# Editing a minibinder against an Exiguobacterium acetyltransferase

The starting design is a 73-residue minibinder, modelled against a GCN5-related N-acetyltransferase from Exiguobacterium. All structures and changes in binding described here are computed predictions, and none has been measured.

Target sequence: MKEKYYFDVFPELTSERLLLREIRLSEANHMIEITVYDGHQAQNSRDVIRILSQIALDYLNGDGITWGLYLKSTGEFIGNCCFCRGYQNNIAEIGYVLKPDFRGYGYMTEAVKTVTRFGLQDMKVSQVCAYTELENHASQSVLLKAGFTTGICDQDSHQFIFR

Starting binder sequence: MILLVFLKSRSSNPAIIEILFEEDVEPEDLEMRRRKADGRKYIRVTLDEEDARRLARRMREVGGEEVELRDDN

Predicted complex (target, then binder):
Amino acid sequence: MKEKYYFDVFPELTSERLLLREIRLSEANHMIEITVYDGHQAQNSRDVIRILSQIALDYLNGDGITWGLYLKSTGEFIGNCCFCRGYQNNIAEIGYVLKPDFRGYGYMTEAVKTVTRFGLQDMKVSQVCAYTELENHASQSVLLKAGFTTGICDQDSHQFIFR
Amino acid sequence: MILLVFLKSRSSNPAIIEILFEEDVEPEDLEMRRRKADGRKYIRVTLDEEDARRLARRMREVGGEEVELRDDN
């Protein structure tokens, strides 16, 4: 069973230090260094726009949602956090990335907690999951600090779960 | 002027985006929207009248897309 979640207005979220809001296509220039399209590093803003347009379509189809992460203090875009692969069996898969200069300050843990709470409490998804590469200890630390527990570990990835 | 390009399927989006790039449409002039009345998804493009009419013909002829032109007065 694959649920769909529609929003009349993009659900903006806030945390202690962050505003989480919709990313505009005009902001693509700020995202090149953190964007991968179809397995390839984005080369320019047009590569990012191709991805953002697909993200927007998935959002309109009820199949996902991506928040841009913005510092309240400066307004600066620092990364994104999403429910990115549909909602099979009412499970939301969370994904996230920060620009390198903003890593190590707890921002991603803060964002992941905020988005996970929204999924469970407001959208009523049954659980939130994440998958990390085996070697991605920074991402695993974010998930553990956010309260996720370990799930299945296979040859390619670690699963993390929050219910 | 406002051009609406209605998506026939999810798979038509990449081709429409490439046409918009070939026409040098700026990202500030593009929005992805869903029409509430019928749930149809479309790309909303803001252009001057000459470019909008040319792009509308191209979308119909090359891609077979349904389009609407609207005055943005």

The binder's first helix lies along a helical stretch of the target. Binder Phe21 rests against target Arg46, Ile49 and Arg50, Ile17 covers target Ser53, and Asn13 hydrogen-bonds to that serine. Binder Arg10, Glu18 and Asp24 form salt bridges with target Asp58, Arg50 and Arg46, respectively.

A binder loop carrying Pro27 and Glu28 meets the target around Leu25 and Ser26. From the binder's strands, Met32 and Lys41 reach a patch formed by target Ala56, Leu57, Leu60 and Asn61. Each round edits the best design so far and is compared with it.

## Round 1: Lys41Ile

Binder Lys41, on the third strand, lies against target Leu57, Leu60 and Asn61 and hydrogen-bonds to the asparagine. Isoleucine is shorter, branched and nonpolar.

Predicted binding is greatly reduced, and the starting design is kept. The variant cannot be placed reliably on the target. With these neighbors around it, the position may depend on lysine's reach or its hydrogen bond.

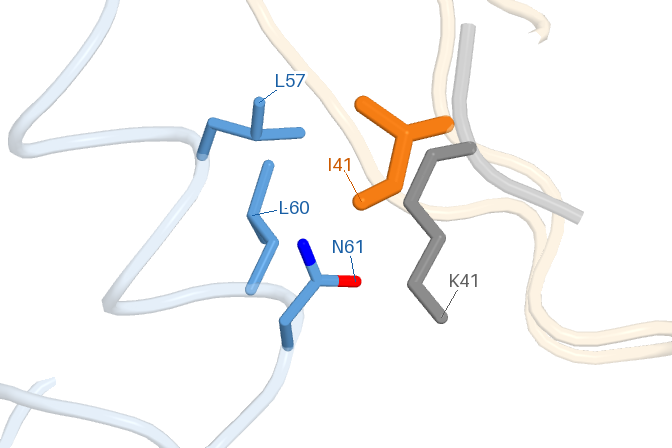
Lys41Ile is shown beside target Leu57, Leu60 and Asn61, with the old side chain gray, the new one orange and target residues blue. These views use one predicted model apiece and draw its polar contacts as dashes; only those that persist from model to model count as bonds in the text.

## Round 2: Asp24Glu, Glu28Lys and Leu30Phe

Binder Asp24 pairs with target Arg46, Glu28 touches target Ser26, and Leu30, on the second strand, only grazes target Leu25. The edits lengthen an acid, reverse a charge and add an aromatic ring.

The variant is inferior by the score and is dropped. Phe30 settles against target Leu25 and binder Met32 gains target Ser53, but neither Glu24 nor Lys28 holds a lasting contact. Binder Leu7 and Arg10 also leave target Leu57, and Arg10 loses its salt bridge. The losses probably outweigh the added packing, though no single edit can be blamed.

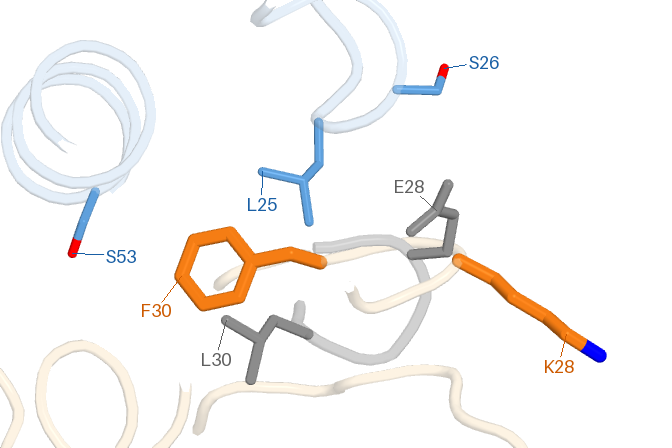
Leu30Phe and Glu28Lys are shown with target Leu25, Ser26 and Ser53.

## Round 3: Lys41Met

Methionine keeps much of the length and flexibility with which binder Lys41 reaches target Leu57, Leu60 and Asn61, but it has no amino group.

The predicted effect is negative, so lysine stays. Met41 retains only target Leu60, and the binder shifts. Its Met32 picks up target Leu25, while Pro27 loses that leucine and Glu28 loses target Ser26. In this setting, lysine's bond to Asn61 may help hold the binder in position.

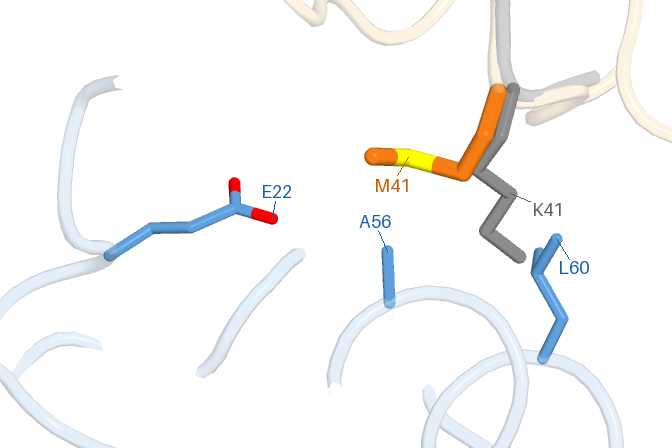
Lys41Met is shown with target Glu22, Ala56 and Leu60, the old binder laid onto the new pose.

## Round 4: Arg34Met

Binder Arg34, on the second strand, makes only glancing contact with target Leu60. Methionine offers a long side chain without the charge.

The edit is predicted to be severely damaging and is rejected. No dependable binding arrangement emerges. So faint a contact does not explain the loss, although arginine's charged, hydrogen-bonding end may matter more than this pose suggests.

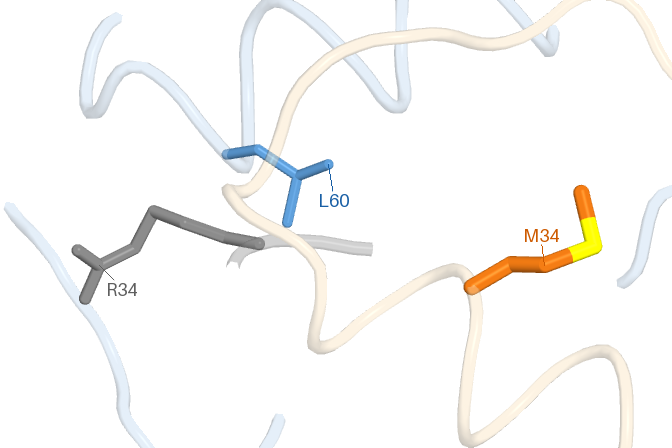
Arg34Met is shown near target Leu60, the variant laid onto the earlier pose.

## Round 5: Glu18Lys

On the first helix, binder Glu18 forms a salt bridge with target Arg50. Lysine reverses its charge.

Predicted binding falls sharply, and glutamate is retained. The variant's position on the target is uncertain. A likely cause is that the edit removes an attractive pair and sets two positive charges side by side.

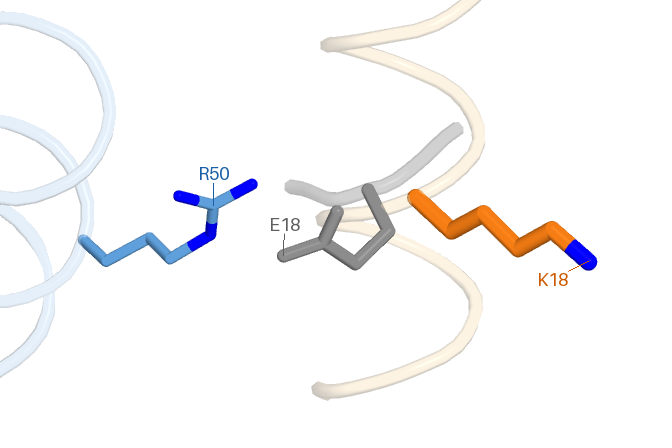
Glu18Lys is shown with target Arg50, the variant laid onto the earlier pose.

## Round 6: Ile17Gly

Binder Ile17 sits against target Ser53. Glycine removes the side chain altogether.

By the score, this variant is far inferior, and it is discarded. It has no trustworthy docked structure. Glycine would leave a gap at the interface and also tends to destabilize helices, so lost packing and a looser helix are both plausible causes.

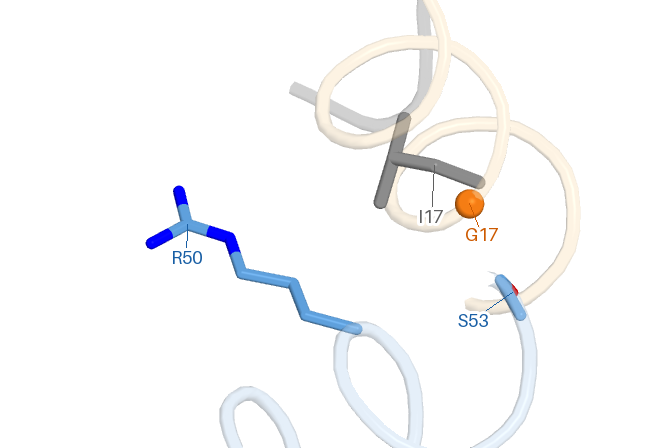
Ile17Gly is shown with target Arg50 and Ser53.

## Round 7: Leu30Ala

Binder Leu30, which just brushes target Leu25, is trimmed to alanine.

The predicted effect is strongly negative, and leucine stays. The complex is too uncertain for its contacts to be read. The original contact is small for such a loss, so bulk here may also support the binder's strand or the neighboring loop.

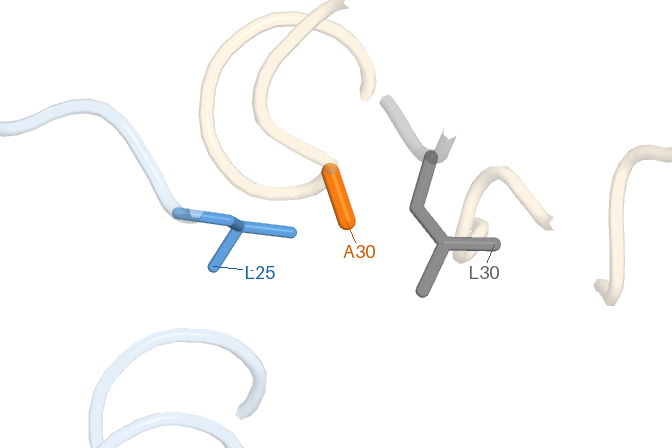
Leu30Ala is shown near target Leu25, the variant laid onto the earlier pose.

## Round 8: Leu7Ala, Glu28Tyr and Lys41Arg

Binder Leu7 touches target Leu57, Glu28 touches target Ser26, and Lys41 spans target Leu57, Leu60 and Asn61. The first shrinks, the second becomes aromatic, and the third keeps its charge in a larger group.

Together the edits are predicted to be highly damaging, and none is kept. No clear pose results. Since all three contacts change at once, this round cannot show whether arginine alone could stand in for lysine.

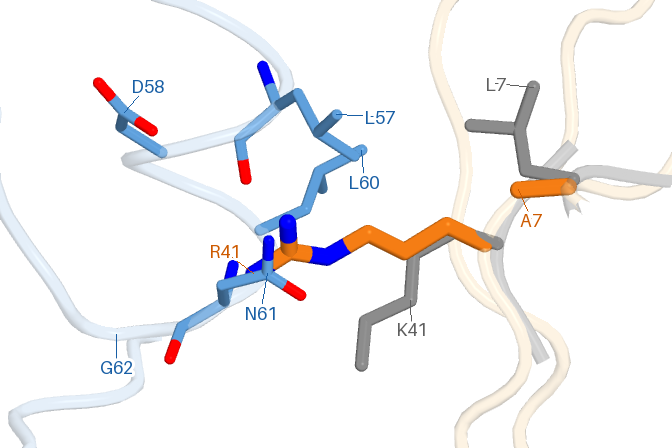
Lys41Arg and Leu7Ala are shown with target Leu57, Asp58, Leu60, Asn61 and Gly62, the variant laid onto the earlier pose.

## Round 9: Glu18Trp

Binder Glu18, the salt-bridge partner of target Arg50, becomes a large, neutral tryptophan.

Predicted binding is much reduced, and the edit is set aside. The binder finds no convincing placement. Aromatic rings can stack against arginine, but nothing suggests that here. Both tryptophan and lysine remove the negative charge, which points to the salt bridge as the feature that matters.

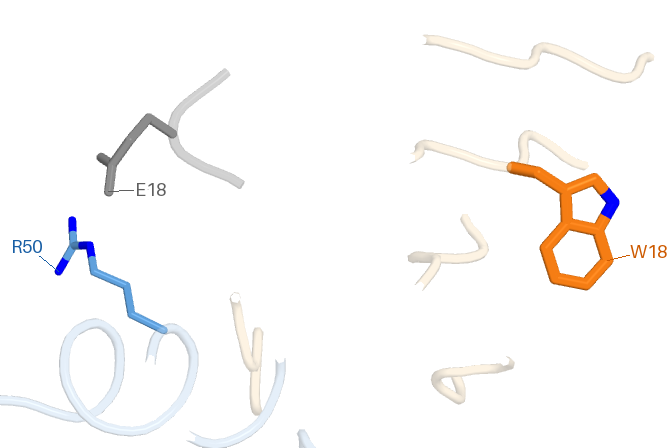
Glu18Trp is shown with target Arg50, the variant laid onto the earlier pose.

## Round 10: Leu7Val

Binder Leu7 rests on target Leu57 from a loop. Valine is one carbon smaller and still hydrophobic.

The edit is predicted to be tolerated, with binding essentially unchanged, so the starting design remains the best design so far. Val7 still meets Leu57. A modest nonpolar side chain appears sufficient for this contact.

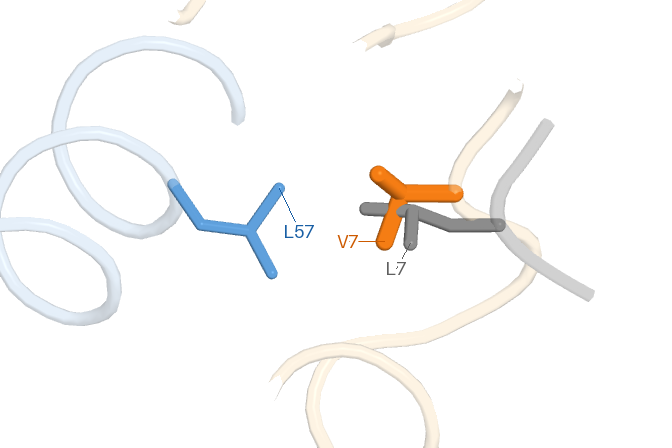
Leu7Val is shown with target Leu57.

## Round 11: Phe21Gln

Binder Phe21 nestles among target Arg46, Ile49 and Arg50, with a backbone hydrogen bond to Arg46. Glutamine exchanges its ring for a polar amide.

The variant scores as far inferior, and phenylalanine is kept. Its docking is unresolved. The ring probably covers the isoleucine and the hydrocarbon stems of both arginines in a way that a slimmer, polar side chain cannot.

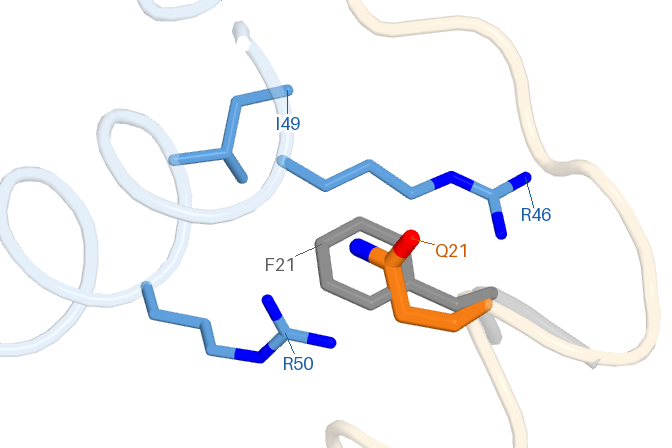
Phe21Gln is shown with target Arg46, Ile49 and Arg50, the variant laid onto the earlier pose.

## Round 12: Pro27Lys, Arg33Lys and Lys36Arg

Binder Pro27 fits against target Leu25, Ser26 and Ile49. Binder Arg33 and Lys36 only skim target Leu60 and Asp8, respectively, and their edits preserve positive charge.

The combined predicted effect is strongly negative, and the set is rejected. No reliable complex is obtained. Pro27Lys is the natural suspect, because it puts a flexible, charged residue where a rigid ring met a largely nonpolar patch, but the round does not isolate it.

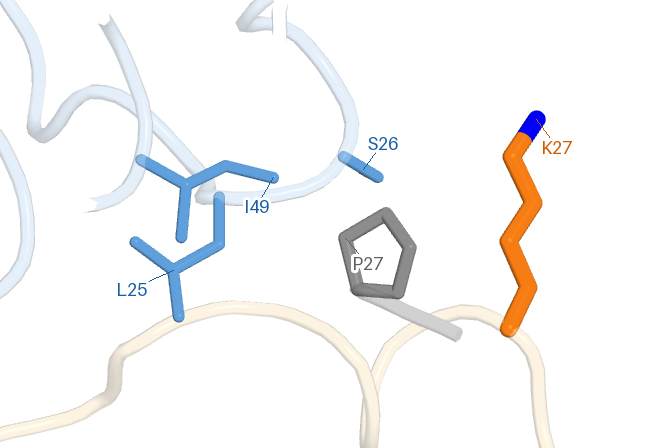
Pro27Lys is shown with target Leu25, Ser26 and Ile49, the variant laid onto the earlier pose.

## Round 13: Glu28Tyr

Binder Glu28, the loop residue touching target Ser26, becomes tyrosine with no accompanying edit.

Predicted binding drops steeply, so glutamate stays. The pose is again uncertain, and one contact with serine does not readily explain why. The loop may prefer an acidic residue, which would also fit the lysine variant in round 2. This edit alone could account for the loss in round 8.

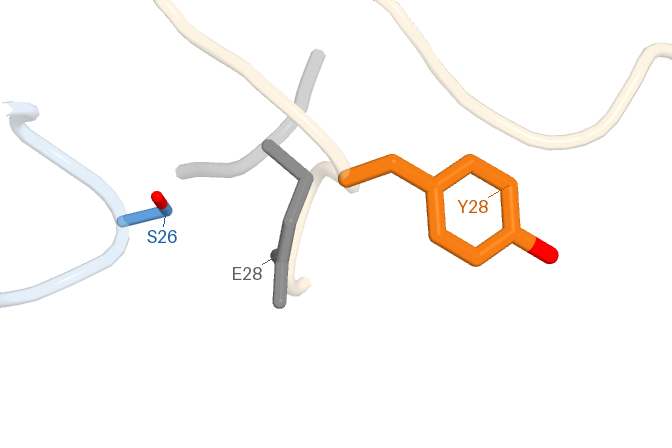
Glu28Tyr is shown with target Ser26.

## Round 14: Leu7Trp, Arg33Trp and Lys41Thr

Binder Leu7 contacts target Leu57, Arg33 lightly touches target Leu60, and Lys41 reaches both leucines and bonds to target Asn61. The edits add two bulky rings and shorten residue 41.

This combination is predicted to be very damaging and is not carried forward. It yields no credible pose. Crowding around the target leucines or loss of lysine's contacts could be responsible, and the effects cannot be separated.

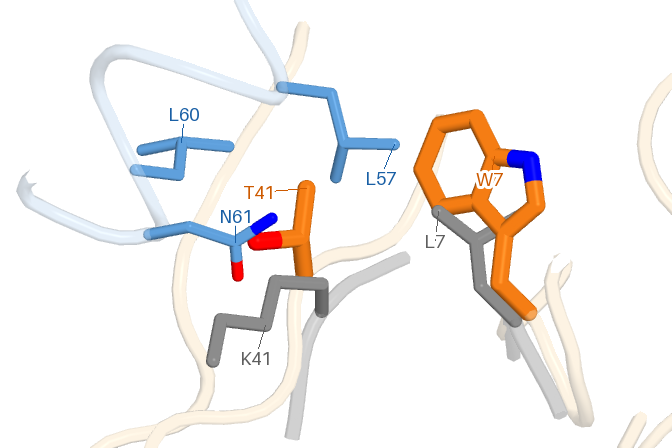
Lys41Thr and Leu7Trp are shown with target Leu57, Leu60 and Asn61, the variant laid onto the earlier pose.

## Round 15: Pro14Glu, Leu30Met and Met32Tyr

Binder Pro14, in the first helix, has no persistent target contact. On the second strand, Leu30 grazes target Leu25, and Met32 lies against target Ala56 and Leu57.

Predicted binding is greatly improved, and this variant becomes the best design so far. Tyr32 spreads across target Leu25, Ser53, Ala56 and Leu60, Met30 makes fuller contact with Leu25, and Glu14 brushes target Gln54. Binder Asn13 moves its hydrogen bond to the backbone of target Ser53, while Arg10 and Lys41 lose target Leu57.

The strand seems to cover the nonpolar surface between the target's helices more completely, and replacing proline may steady the binder's helix. The credit belongs to the three edits as a group.

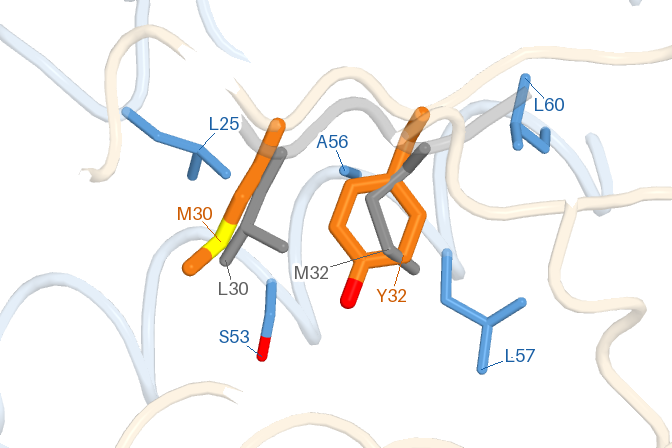
Met32Tyr and Leu30Met are shown with target Leu25, Ser53, Ala56, Leu57 and Leu60.

## Round 16: Lys41Ile

In the design carrying Glu14, Met30 and Tyr32, binder Lys41 touches target Leu60 and Asn61 and still hydrogen-bonds to the latter. It is replaced with isoleucine.

Here the edit is predicted to be advantageous, and it joins the best design so far. Ile41 contacts only target Leu60. Binder Tyr32 trades Leu60 for target Leu57, Arg10 regains Leu57, and Asn13 returns to its original bond with target Ser53.

The same edit was very damaging to predicted binding in round 1, so its effect depends on the three intervening edits. Perhaps the remodelled interface no longer needs the Asn61 bond to hold it in place, letting a strand-favoring, nonpolar residue suit Leu60.

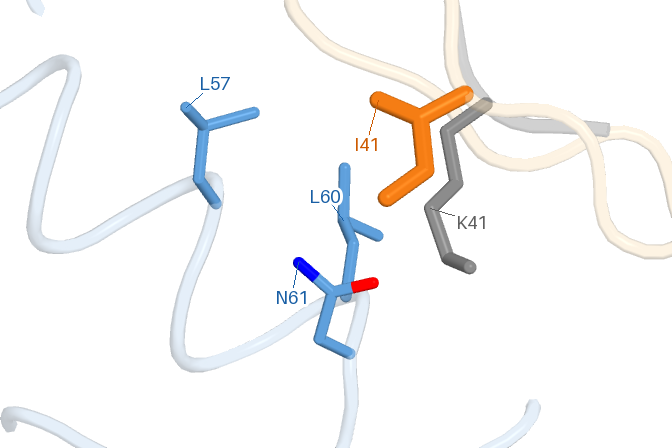
Lys41Ile is shown with target Leu57, Leu60 and Asn61.

## Round 17: Arg34Asp

Binder Arg34 now lies against target Tyr6 and Leu60 and hydrogen-bonds to the backbone of Leu60. Aspartate is much shorter and oppositely charged.

The variant is far inferior by the score, and arginine is retained. Asp34 holds no lasting target contact. Binder Arg10 slides from target Leu57 to Gln54, and Asn13 loses its bond to target Ser53. Neither aspartate here nor methionine in round 4 offers arginine's positive, hydrogen-donating tip, which may be what this position needs.

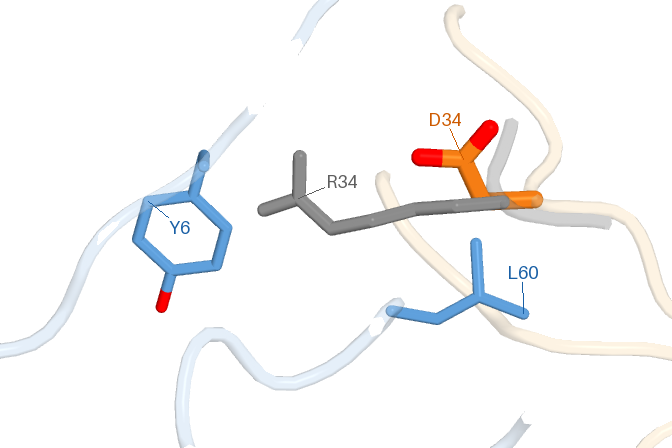
Arg34Asp is shown with target Tyr6 and Leu60.

## The final design and what the target favors

The best design overall comes from round 16 and carries Pro14Glu, Leu30Met, Met32Tyr and Lys41Ile. Its predicted binding is greatly improved over the start, and its interface is modelled with confidence.

Final binder sequence: MILLVFLKSRSSNEAIIEILFEEDVEPEDMEYRRRKADGRIYIRVTLDEEDARRLARRMREVGGEEVELRDDN

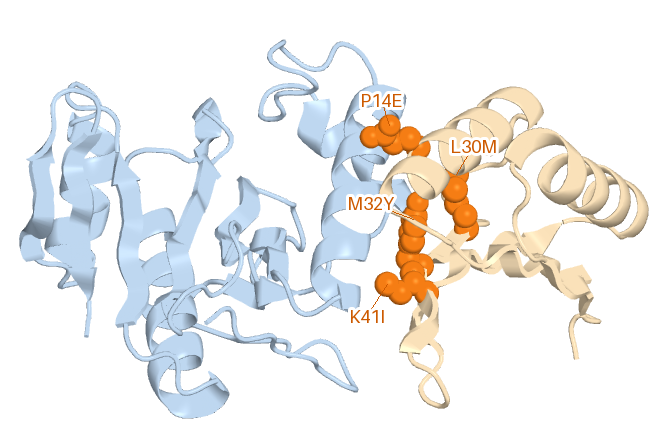
The final complex is shown with the target pale blue, the binder pale orange and the side chains that differ from the start as orange spheres.

Along the binder's helix, the predictions favor an acid at position 18 for target Arg50, an aromatic ring at 21 for target Arg46, Ile49 and Arg50, and a substantial nonpolar side chain at 17 over target Ser53. Binder Arg10, Asn13 and Asp24 supply further polar links to target Asp58, Ser53 and Arg46, though none was tested alone.

Across the target's nonpolar patch, they favor broad coverage: binder Pro27 and Met30 at Leu25, Tyr32 stretching from Leu25 to Leu57, and leucine or valine at 7 beside Leu57. Met30 and Tyr32 are supported only as a set with Glu14. Near target Leu60, arginine is preferred at binder position 34, while 41 favors lysine in the starting design and isoleucine once that set is present.

The predictions argue against removing the charges at binder positions 18 and 34, stripping bulk from 17 or 30, putting glutamine at 21 or placing tyrosine at 28. They also caution against assuming that a lightly touching residue is free to change, or that an edit keeps its effect after other positions have changed.